Designing a nanobody against YafO

A phenylalanine closes the chain of YafO, an mRNA interferase toxin from Escherichia coli, and it is the only loop residue in a binding site otherwise built from helices and strands. The structures and binding effects described here are all computed, and none comes from an experiment.

Target sequence: MRVFKTKLIRLQLTAEELDALTADFISYKRDGVLPDIFGRDALYDDSFTWPLIKFERVAHIHLANENNPFPPQLRQFSRTNDEAHLVYCQGAFDEQAWLLIAILKPEPHKLARDNNQMHKIGKMAEAFRMRF

Starting nanobody: EVQLVESGGGLVKPGGSLRLSCAASGFTFDLYALAWFRQAPGKEREFVSAIDILDDTFYARSVKGRFTISRDNAKNSLYLQMNSLRAEDTAVYYCAATDEFGEDAAGTEFEYWGQGTLVTVSS

Predicted complex (target, then binder):
């Protein structure tokens, strides 16, 4: 399993933070172990989703912060206390290839409606998925 | 085999202009971040300018406002337009490329380099 990072997410996180996030992501996707900071995981597919984001199957994971962990029973469905989303995609030709694209914060739902930002995210996913 | 070949260097008077070109082959050009670096005699190589796969541009403070980076994906070419040249711009200029997507959390270094083109700014 290979996990790639954009230059954008490498600027948003320290190397130590991104290594920890990558380890959690691998544990989740490969082994099915849901890390404590991961909440709901879903494709962007509502009526306001920018078309390129939907076409390239861009997804997001809701991230807990250290002060507001997800309730254990509701973690897979929780939207409360949600300040950040991890935006990612899987390869189109290689199921073992994944791209971590960006962190949307502090208002991830509002940022996901910014068509300029989401177009750039979609172009990153498109470029990755044309290769992987 | 990845190849980067710079051209357009030469002798120019202070206040003059010069346009550098870099021809690329051996990789999918539009999937790479591209940069210009320079090295004056007896000095360390220094960053000049970069452009990513989304055409966002970055400049060293010493050249901002005077230099313009651009790319032409159809021609697999990178350019540096240098205006208002000064004596301190005298250096060998290098074209560099790196994959936009990396597996390492700290990977920011450029993997591929050209041979360089000499720019001399002198009266």
């Amino acid at each position: 399993m290979r996990v790639f990072k954009t230059k954008l997410i490498r600027l948003q996180l320290t190397a130590e933070e991104l290594d920890a996030l990558t380890a959690d992501f691998i544990s989740y996707k490969r082994d099915g172990v849901l890390p404590d900071i991961f909440g709901r995981d879903a494709l962007y597919d509502d009526s306001f989703t920018w078309p390129l984001i939907k076409f390239e199957r861009v997804a997001h994971i809701h991230l807990a912060n250290e002060n507001n962990p997800f309730p254990p029973q509701l973690r897979q469905f929780s939207r409360t206390n949600d300040e950040a989303h991890l935006v990612y995609c899987q390869g189109a030709f290689d199921e073992q290839a994944w791209l971590l694209i960006a962190i949307l914060k502090p208002e991830p739902h509002k940022l996901a409606r910014d068509n300029n930002q989401m177009h750039k995210i979609g172009k990153m996913a498109e470029a990755f998925r044309m290769r992987f | 085999e990845v190849q980067l070949v710079e051209s357009g260097g030469g002798l120019v008077k202070p206040g003059g202009s010069l346009r550098l070109s870099c021809a690329a082959s051996g990789f999918t050009f539009d999937l790479y971040a591209l940069a210009w670096f320079r090295q004056a005699p007896g000095k360390e190589r220094e960053f000049v300018s970069a452009i990513d796969i989304l055409d966002d541009t970055f400049y060293a403070r010493s050249v901002k406002g005077r230099f313009t980076i651009s790319r032409d994906n159809a021609k697999n070419s990178l350019y540096l337009q240098m205006n208002s040249l000064r004596a301190e711009d005298t250096a060998v200029y290098y074209c560099a490329a790196t994959d936009e997507f990396g597996e390492d959390a700290a990977g920011t270094e450029f993997e591929y380099w050209g041979q360089g083109t000499l720019v001399t700014v002198s009266s």

Residues are numbered sequentially along each chain, without an antibody numbering scheme. Every swap is in the nanobody, whose binding loops are CDR1, CDR2 and CDR3. Each candidate is compared with the template, the best design so far, beginning with the starting nanobody.

1. What does E100P do in CDR3? Result: Predicted affinity is about the same, and the template stays. The glutamate rests against YafO's K7 and M124. Proline gives up that packing but keeps a backbone hydrogen bond with the target's R10. This suggests that the acidic side chain is dispensable and that the loop tolerates proline's rigid ring.

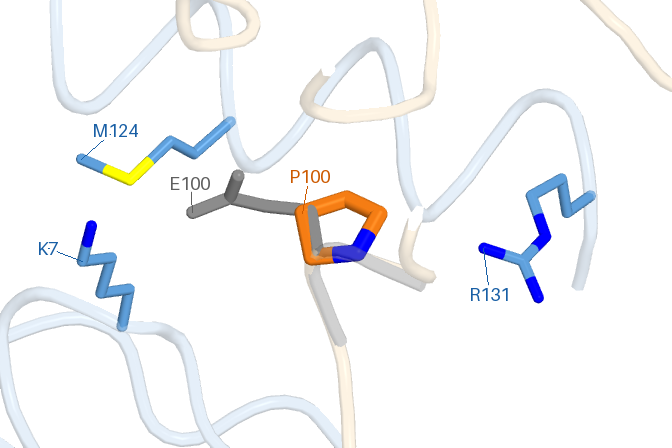
E100P is shown with the old side chain in gray, the new one in orange, and YafO's K7, M124 and R131 in blue. Each close-up shows one of several predicted models, with close polar atoms joined by dashes; the text counts only contacts that most of the models share.

2. How does A33D/E100P/F101W/A106R, spanning CDR1 and CDR3, fare? Result: The modelled interaction gets stronger, and this candidate becomes the template. Like the phenylalanine before it, W101 lies among YafO's F4, L99, A127 and F128, but the larger ring trades T6 and M124 for R131 and F132. Alanines that only graze the target give way to charged residues: D33 forms a salt bridge with YafO's K7, and R106 lies against its A15 and pairs with its D19. A broader aromatic surface and complementary charges may both help, though no swap can take the credit alone.

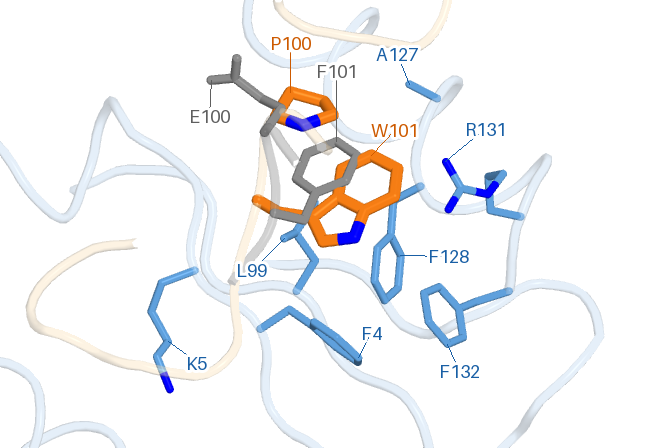
F101W and E100P appear with YafO's F4, K5, L99, A127, F128, R131 and F132.

3. What follows from P100W/W101L in CDR3? Result: Predicted affinity falls sharply. In the template, P100 only brushes the target, while W101 occupies the hydrophobic patch around YafO's F4, L99 and F128. The candidate cannot be placed reliably, so its contacts are unknown. Leucine may cover too little of the patch, or tryptophan may crowd the preceding position.

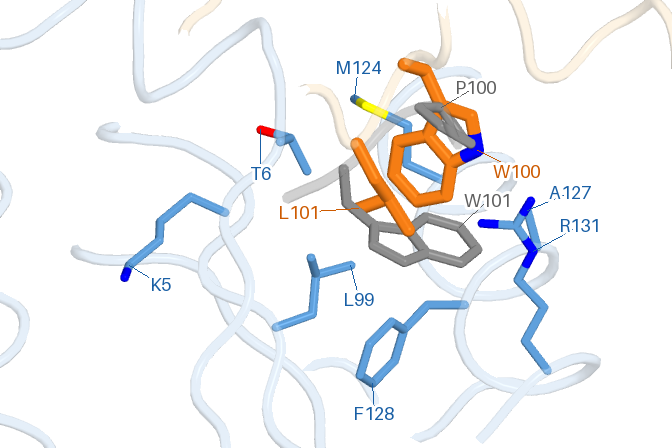
W101L and P100W are drawn with target residues including T6, L99, M124 and F128.

4. And W101V/E103Q, in the same loop? Result: The modelled interaction gets much weaker. No trustworthy pose emerges, leaving only the old contacts to reason from. Valine is far smaller than the ring that spans YafO's F4 and F128, and neutral glutamine cannot reproduce the salt bridge from E103 to the target's R2. Either change could contribute.

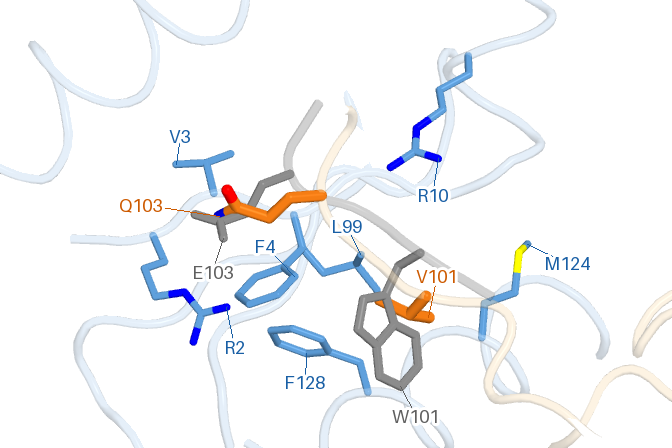
W101V and E103Q are seen with YafO's R2, F4, L99 and F128, among others.

5. What happens with R106W alone in CDR3? Result: There is a large fall in predicted affinity. Tryptophan still touches YafO's A15 but loses the salt bridge to its D19, suggesting that a bulky neutral ring suits this acidic spot poorly. Contacts also change elsewhere, with W101 leaving the target's A127, so the lost charge may be only part of the cost.

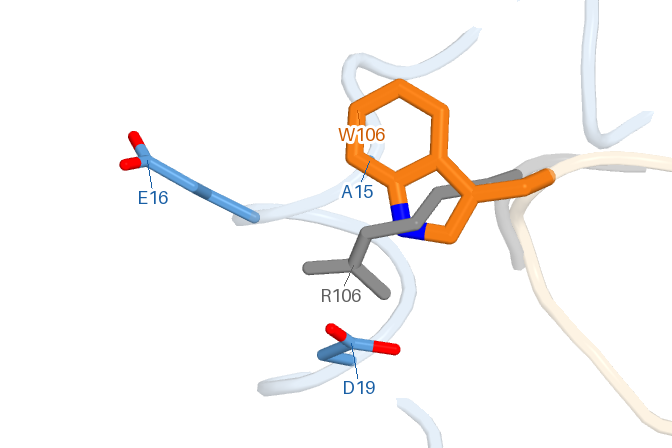
R106W is shown beside YafO's A15, E16 and D19.

6. How does the CDR3 pair G102Q/E103Q compare? Result: The modelled interaction holds about level, and the swaps are not kept. Q102 retains glycine's backbone hydrogen bond with YafO's K5 and adds packing and a hydrogen bond to its R10. Q103 loses the salt bridge to the target's R2 but still lies along R2 and F4 and bonds with K5. Either the charge at binder position 103 matters little, or the new contacts make up for it.

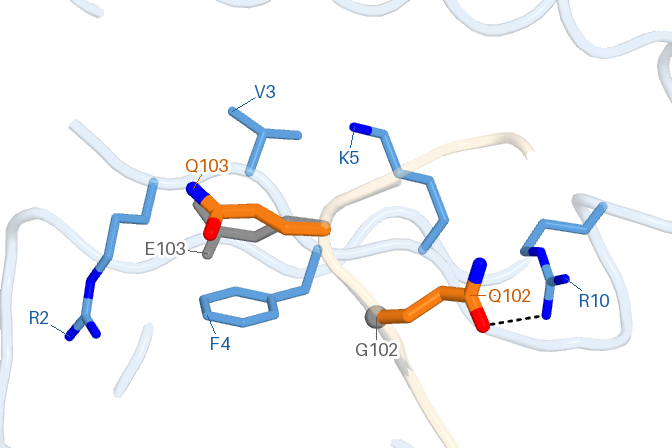
E103Q and G102Q appear with the target's R2, V3, F4, K5 and R10.

7. What comes of L54F/D99G/E103D/A105T across CDR2 and CDR3? Result: Predicted affinity falls. F54 keeps leucine's contacts with YafO's K120 and K123 but not M124, and G99 forfeits a salt bridge to the target's R131. D103 leaves YafO's R2, F4 and K5 for its R10, while T105 loses alanine's fit against its A15 and L18. The backbone bond from G102 to the target's K5 also goes. CDR3 seems to loosen from the target strand, but the responsible swap is not isolated.

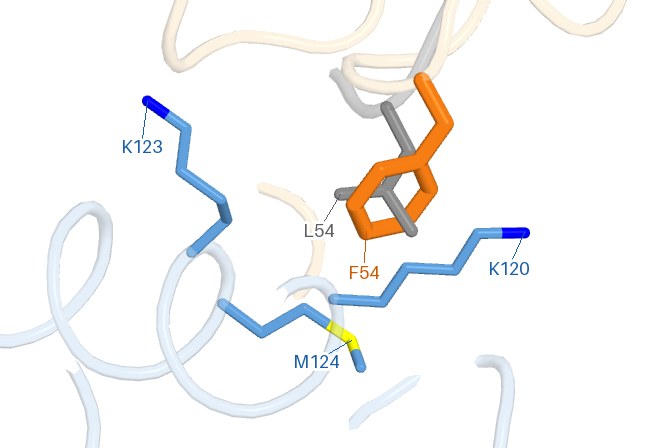
L54F is drawn with YafO's K120, K123 and M124.

8. Where does G102W/R106H in CDR3 lead? Result: The modelled interaction gets weaker. W102 preserves the backbone bond with YafO's K5 and leans on its K7 and R10. H106 stays against the target's A15 but makes a hydrogen bond to D19 in place of arginine's salt bridge. Histidine is shorter and mostly uncharged, which may cost more than the added packing returns, although the bulk of W102 could also be at fault.

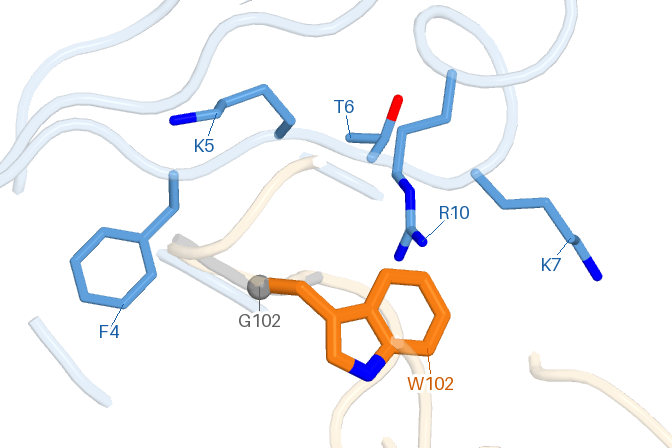
G102W is shown with the target's F4, K5, T6, K7 and R10.

9. What do the glutamates of I53E/A105E do in CDR2 and CDR3? Result: Predicted affinity falls. E53 exchanges hydrophobic contact with YafO's M124 for a salt bridge to its K7. E105 leaves the target's A15 and L18 for K5 and R10, pairing with K5 but coming close to the negative charge of D19. Meanwhile L54 slips off YafO's K120 and M124. The new salt bridges apparently do not repay the lost packing and likely repulsion.

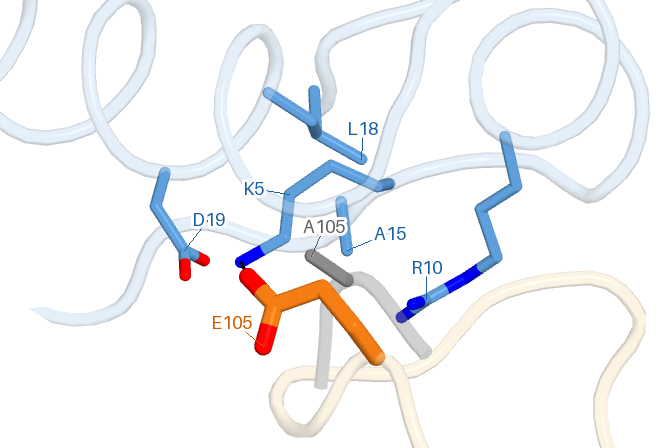
A105E appears with YafO's K5, R10, A15, L18 and D19.

10. How about I53D/G102E/A105Y/R106I, again in CDR2 and CDR3? Result: The modelled interaction gets slightly weaker, so the template is unchanged. The pose shifts, with D53 moving from YafO's M124 to a salt bridge with its K7, and E102 pairing with its R10. Y105 keeps alanine's contacts with the target's A15 and L18, whereas I106 loses arginine's contacts and finds no lasting partner. Gains and losses may nearly cancel.

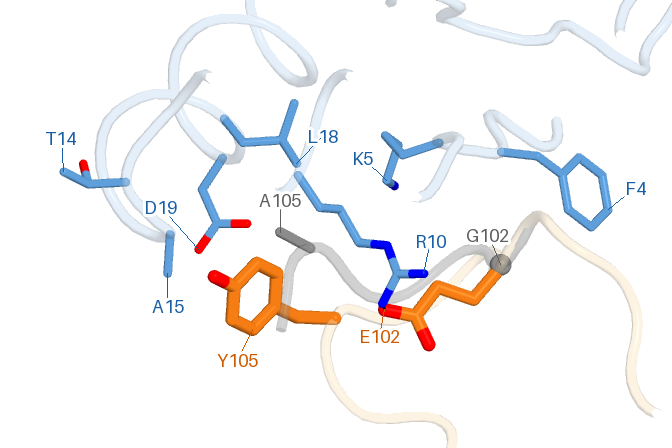
A105Y and G102E are seen with target residues including K5, R10, A15 and L18.

11. What is the effect of D30R/L31F in CDR1? Result: Predicted affinity rises, and both swaps enter the template. D30 has no stable partner, but R30 reaches YafO's E126 to form a salt bridge, despite lying near the positive charge of its K123. F31 keeps leucine's contacts with the target's A127 and M130 and extends to E126. Fuller coverage of this helix plausibly explains the gain, with each swap's share unknown.

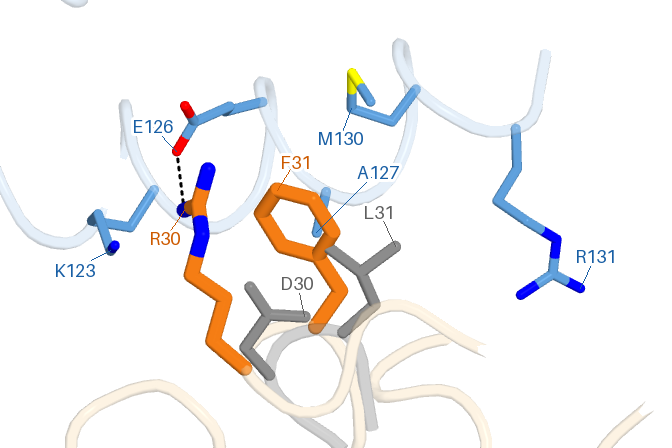
L31F and D30R are drawn with YafO's K123, E126, A127, M130 and R131.

12. What does L54F do by itself in CDR2? Result: The modelled interaction gets stronger, and the swap is carried forward. In this template leucine touches only YafO's K120, whereas phenylalanine meets L8, K120, K123 and M124. The ring probably suits this surface of hydrophobic side chains and lysine carbon stems. Nearby, I53 gains a backbone hydrogen bond with the target's K123, and D56 a salt bridge with its K120. The loss in candidate 7 may therefore reflect the accompanying swaps or the earlier template.

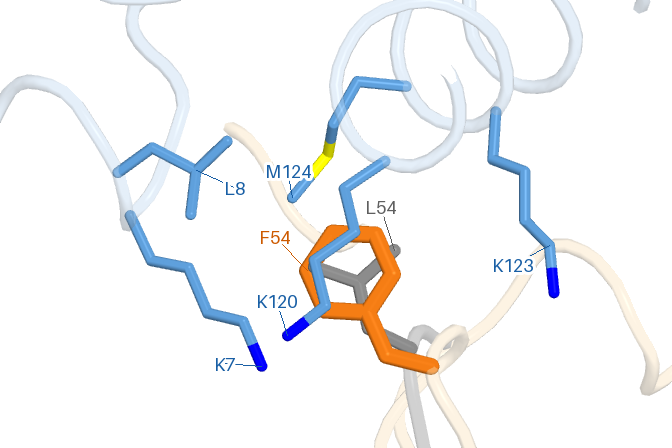
L54F is shown with the target's K7, L8, K120, K123 and M124.

13. How does F54L/P100V/A105L/G107S, in CDR2 and CDR3, turn out? Result: Predicted affinity falls steeply. The candidate has no dependable pose to inspect. It undoes the helpful F54 and replaces P100, which by now touches YafO's M124 and shares a backbone hydrogen bond with its K7. It also enlarges A105, next to the target's A15 and L18, and G107, near its R10. Lost packing and an altered loop shape are both possible causes.

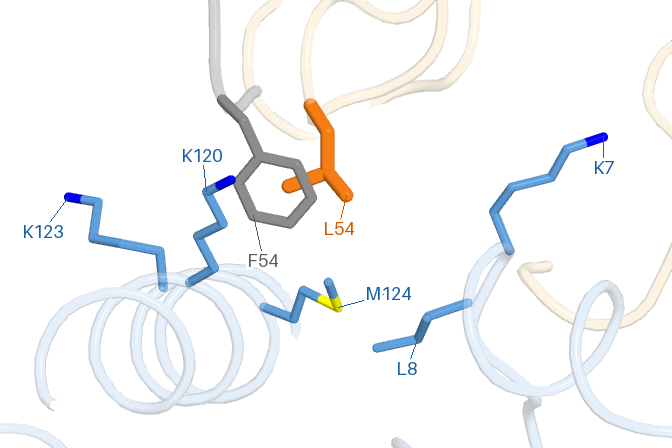
F54L appears with YafO's K7, L8, K120, K123 and M124.

14. What if the swaps in those loops are D55G/E103D? Result: The modelled interaction gets far weaker. Binder position 55 makes no consistent contact before or after. D103 only skims YafO's F4 and R10, losing glutamate's salt bridge to R2 and backbone bond with K5. In CDR2, D52 loses its salt bridge to the target's K7. The shorter acid is a plausible cause, though glycine could also loosen CDR2.

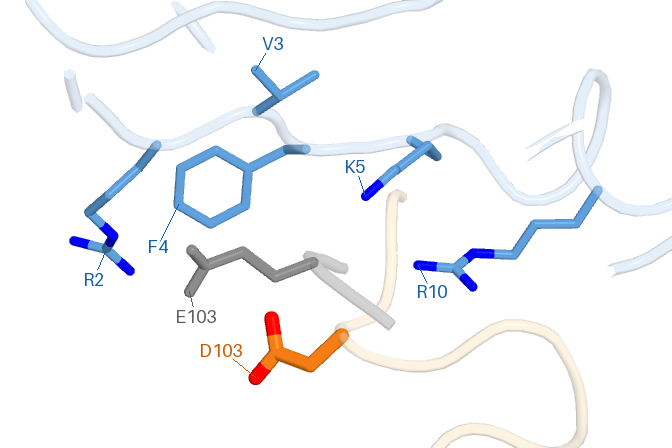
E103D is drawn with the target's R2, V3, F4, K5 and R10.

15. What does R30L/F31I/I53W/T108Q bring across all three loops? Result: Predicted affinity falls a long way. Binder positions 30 and 31 both leave YafO's E126, with L30 settling against its K120 and K123 and I31 against its K123 and M124. W53 spreads beyond the target's M124 to L8, K120 and I121, and Q108 hydrogen-bonds to its R10. However, D33 and D52 lose their salt bridges to YafO's K7. The added hydrophobic contact seems a poor exchange for these charge pairs.

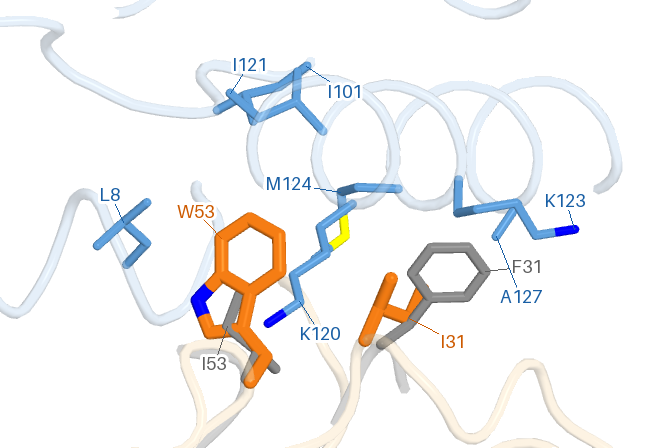
I53W and F31I are shown with the old binder laid onto the new pose, near target residues including L8, K120, I121, K123 and M124.

16. What happens when E103D is the only swap? Result: The modelled interaction gets much weaker. Aspartate still pairs with YafO's R2 and touches F4, but loses the packing along R2 and the backbone bond with K5. Farther away, D33 and D52 lose their salt bridges to the target's K7. Since the charge is unchanged, the likely problem is reach: a side chain one carbon shorter may pull the loop out of position.

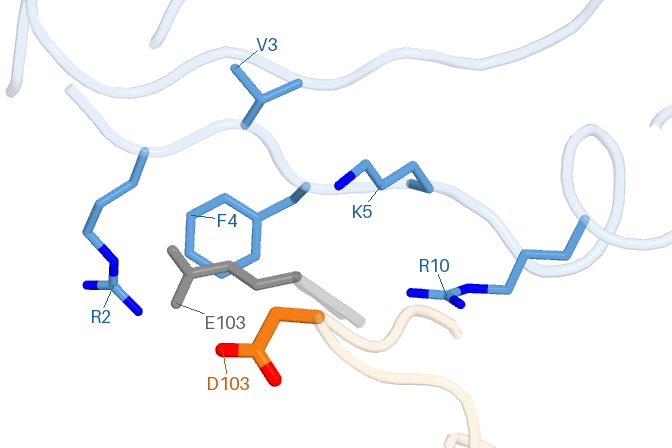
E103D is seen beside YafO's R2, V3, F4, K5 and R10.

17. And E103T at the same CDR3 position? Result: Predicted affinity falls, though less than with aspartate. Threonine keeps the contact with YafO's F4 and the backbone bond with K5 but no longer engages R2. Together with the tolerated glutamine of candidate 6, which comes with a second swap, this suggests that length and a preserved backbone bond matter more here than charge alone.

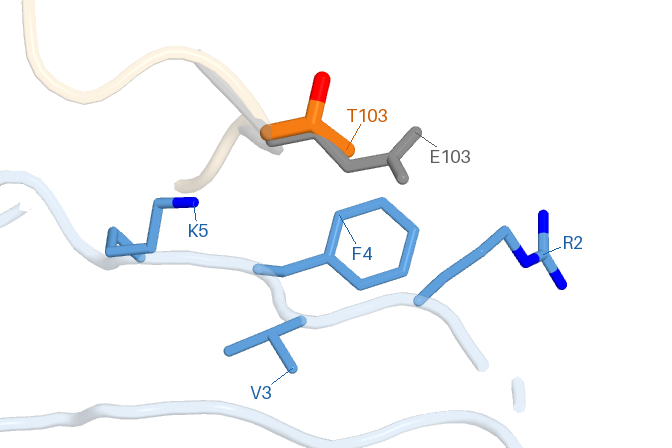
E103T appears with the target's R2, V3, F4 and K5.

18. How does F54W/P100D/W101Y/A105D fare in CDR2 and CDR3? Result: The modelled interaction gets far weaker, and the template stays. With no reliable pose, new contacts cannot explain the loss. The swaps resize the rings facing YafO's M124 and F128, remove proline's constraint and put an acid where alanine meets the target's A15 and L18. Any of these could disturb the fit.

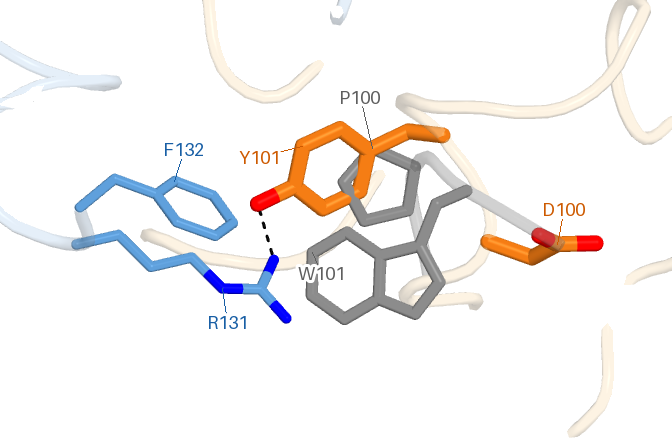
W101Y and P100D are drawn with YafO's R131 and F132, with the old binder laid onto the new pose.

The best design overall is candidate 12, which carries D30R/L31F/A33D/L54F/E100P/F101W/A106R. Its predicted affinity is far above that of the starting nanobody, and its interface is modelled with confidence.

Final nanobody: EVQLVESGGGLVKPGGSLRLSCAASGFTFRFYDLAWFRQAPGKEREFVSAIDIFDDTFYARSVKGRFTISRDNAKNSLYLQMNSLRAEDTAVYYCAATDPWGEDARGTEFEYWGQGTLVTVSS

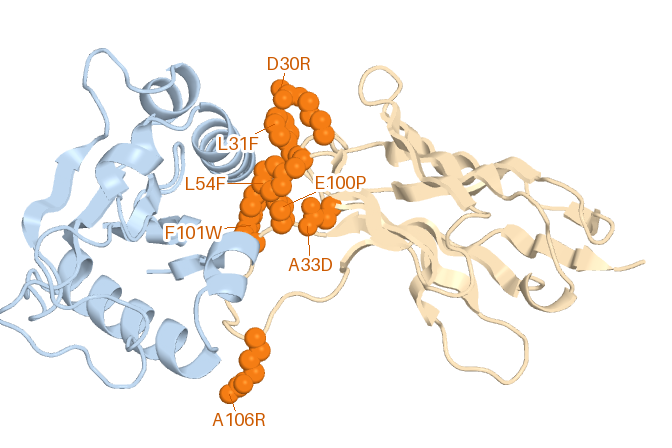
The whole final complex shows YafO in pale blue and the nanobody in pale orange, with side chains that differ from the start as orange spheres.

What does YafO want from a binder? The predictions favor aromatic packing bordered by matched charges. W101 covers the target's F4, L99, A127, F128 and R131, F54 lies against its L8, K120, K123 and M124, and F31 meets its E126, A127 and M130. Of these rings, only F54 has its benefit isolated by a single swap. Along the target strand, G102 and E103 make backbone bonds with YafO's K5, and the long glutamate reaches its R2.

Around this core, the models favor acids opposite YafO's basic residues: D33 and D52 at its K7, D56 at its K120 and D99 at its R131. Arginines suit its acidic spots, with R30 at the target's E126 and R106 at its E16 in the final model, or D19 in earlier ones.

The predictions argue against shortening E103, putting a bulky neutral ring in place of R106, or returning F54 to leucine. Replacing W101 and placing acids at binder positions 53 or 105 also look unfavorable, although those swaps occur only in combinations. New contacts tend not to raise predicted affinity when they displace the established packing and charge pairs.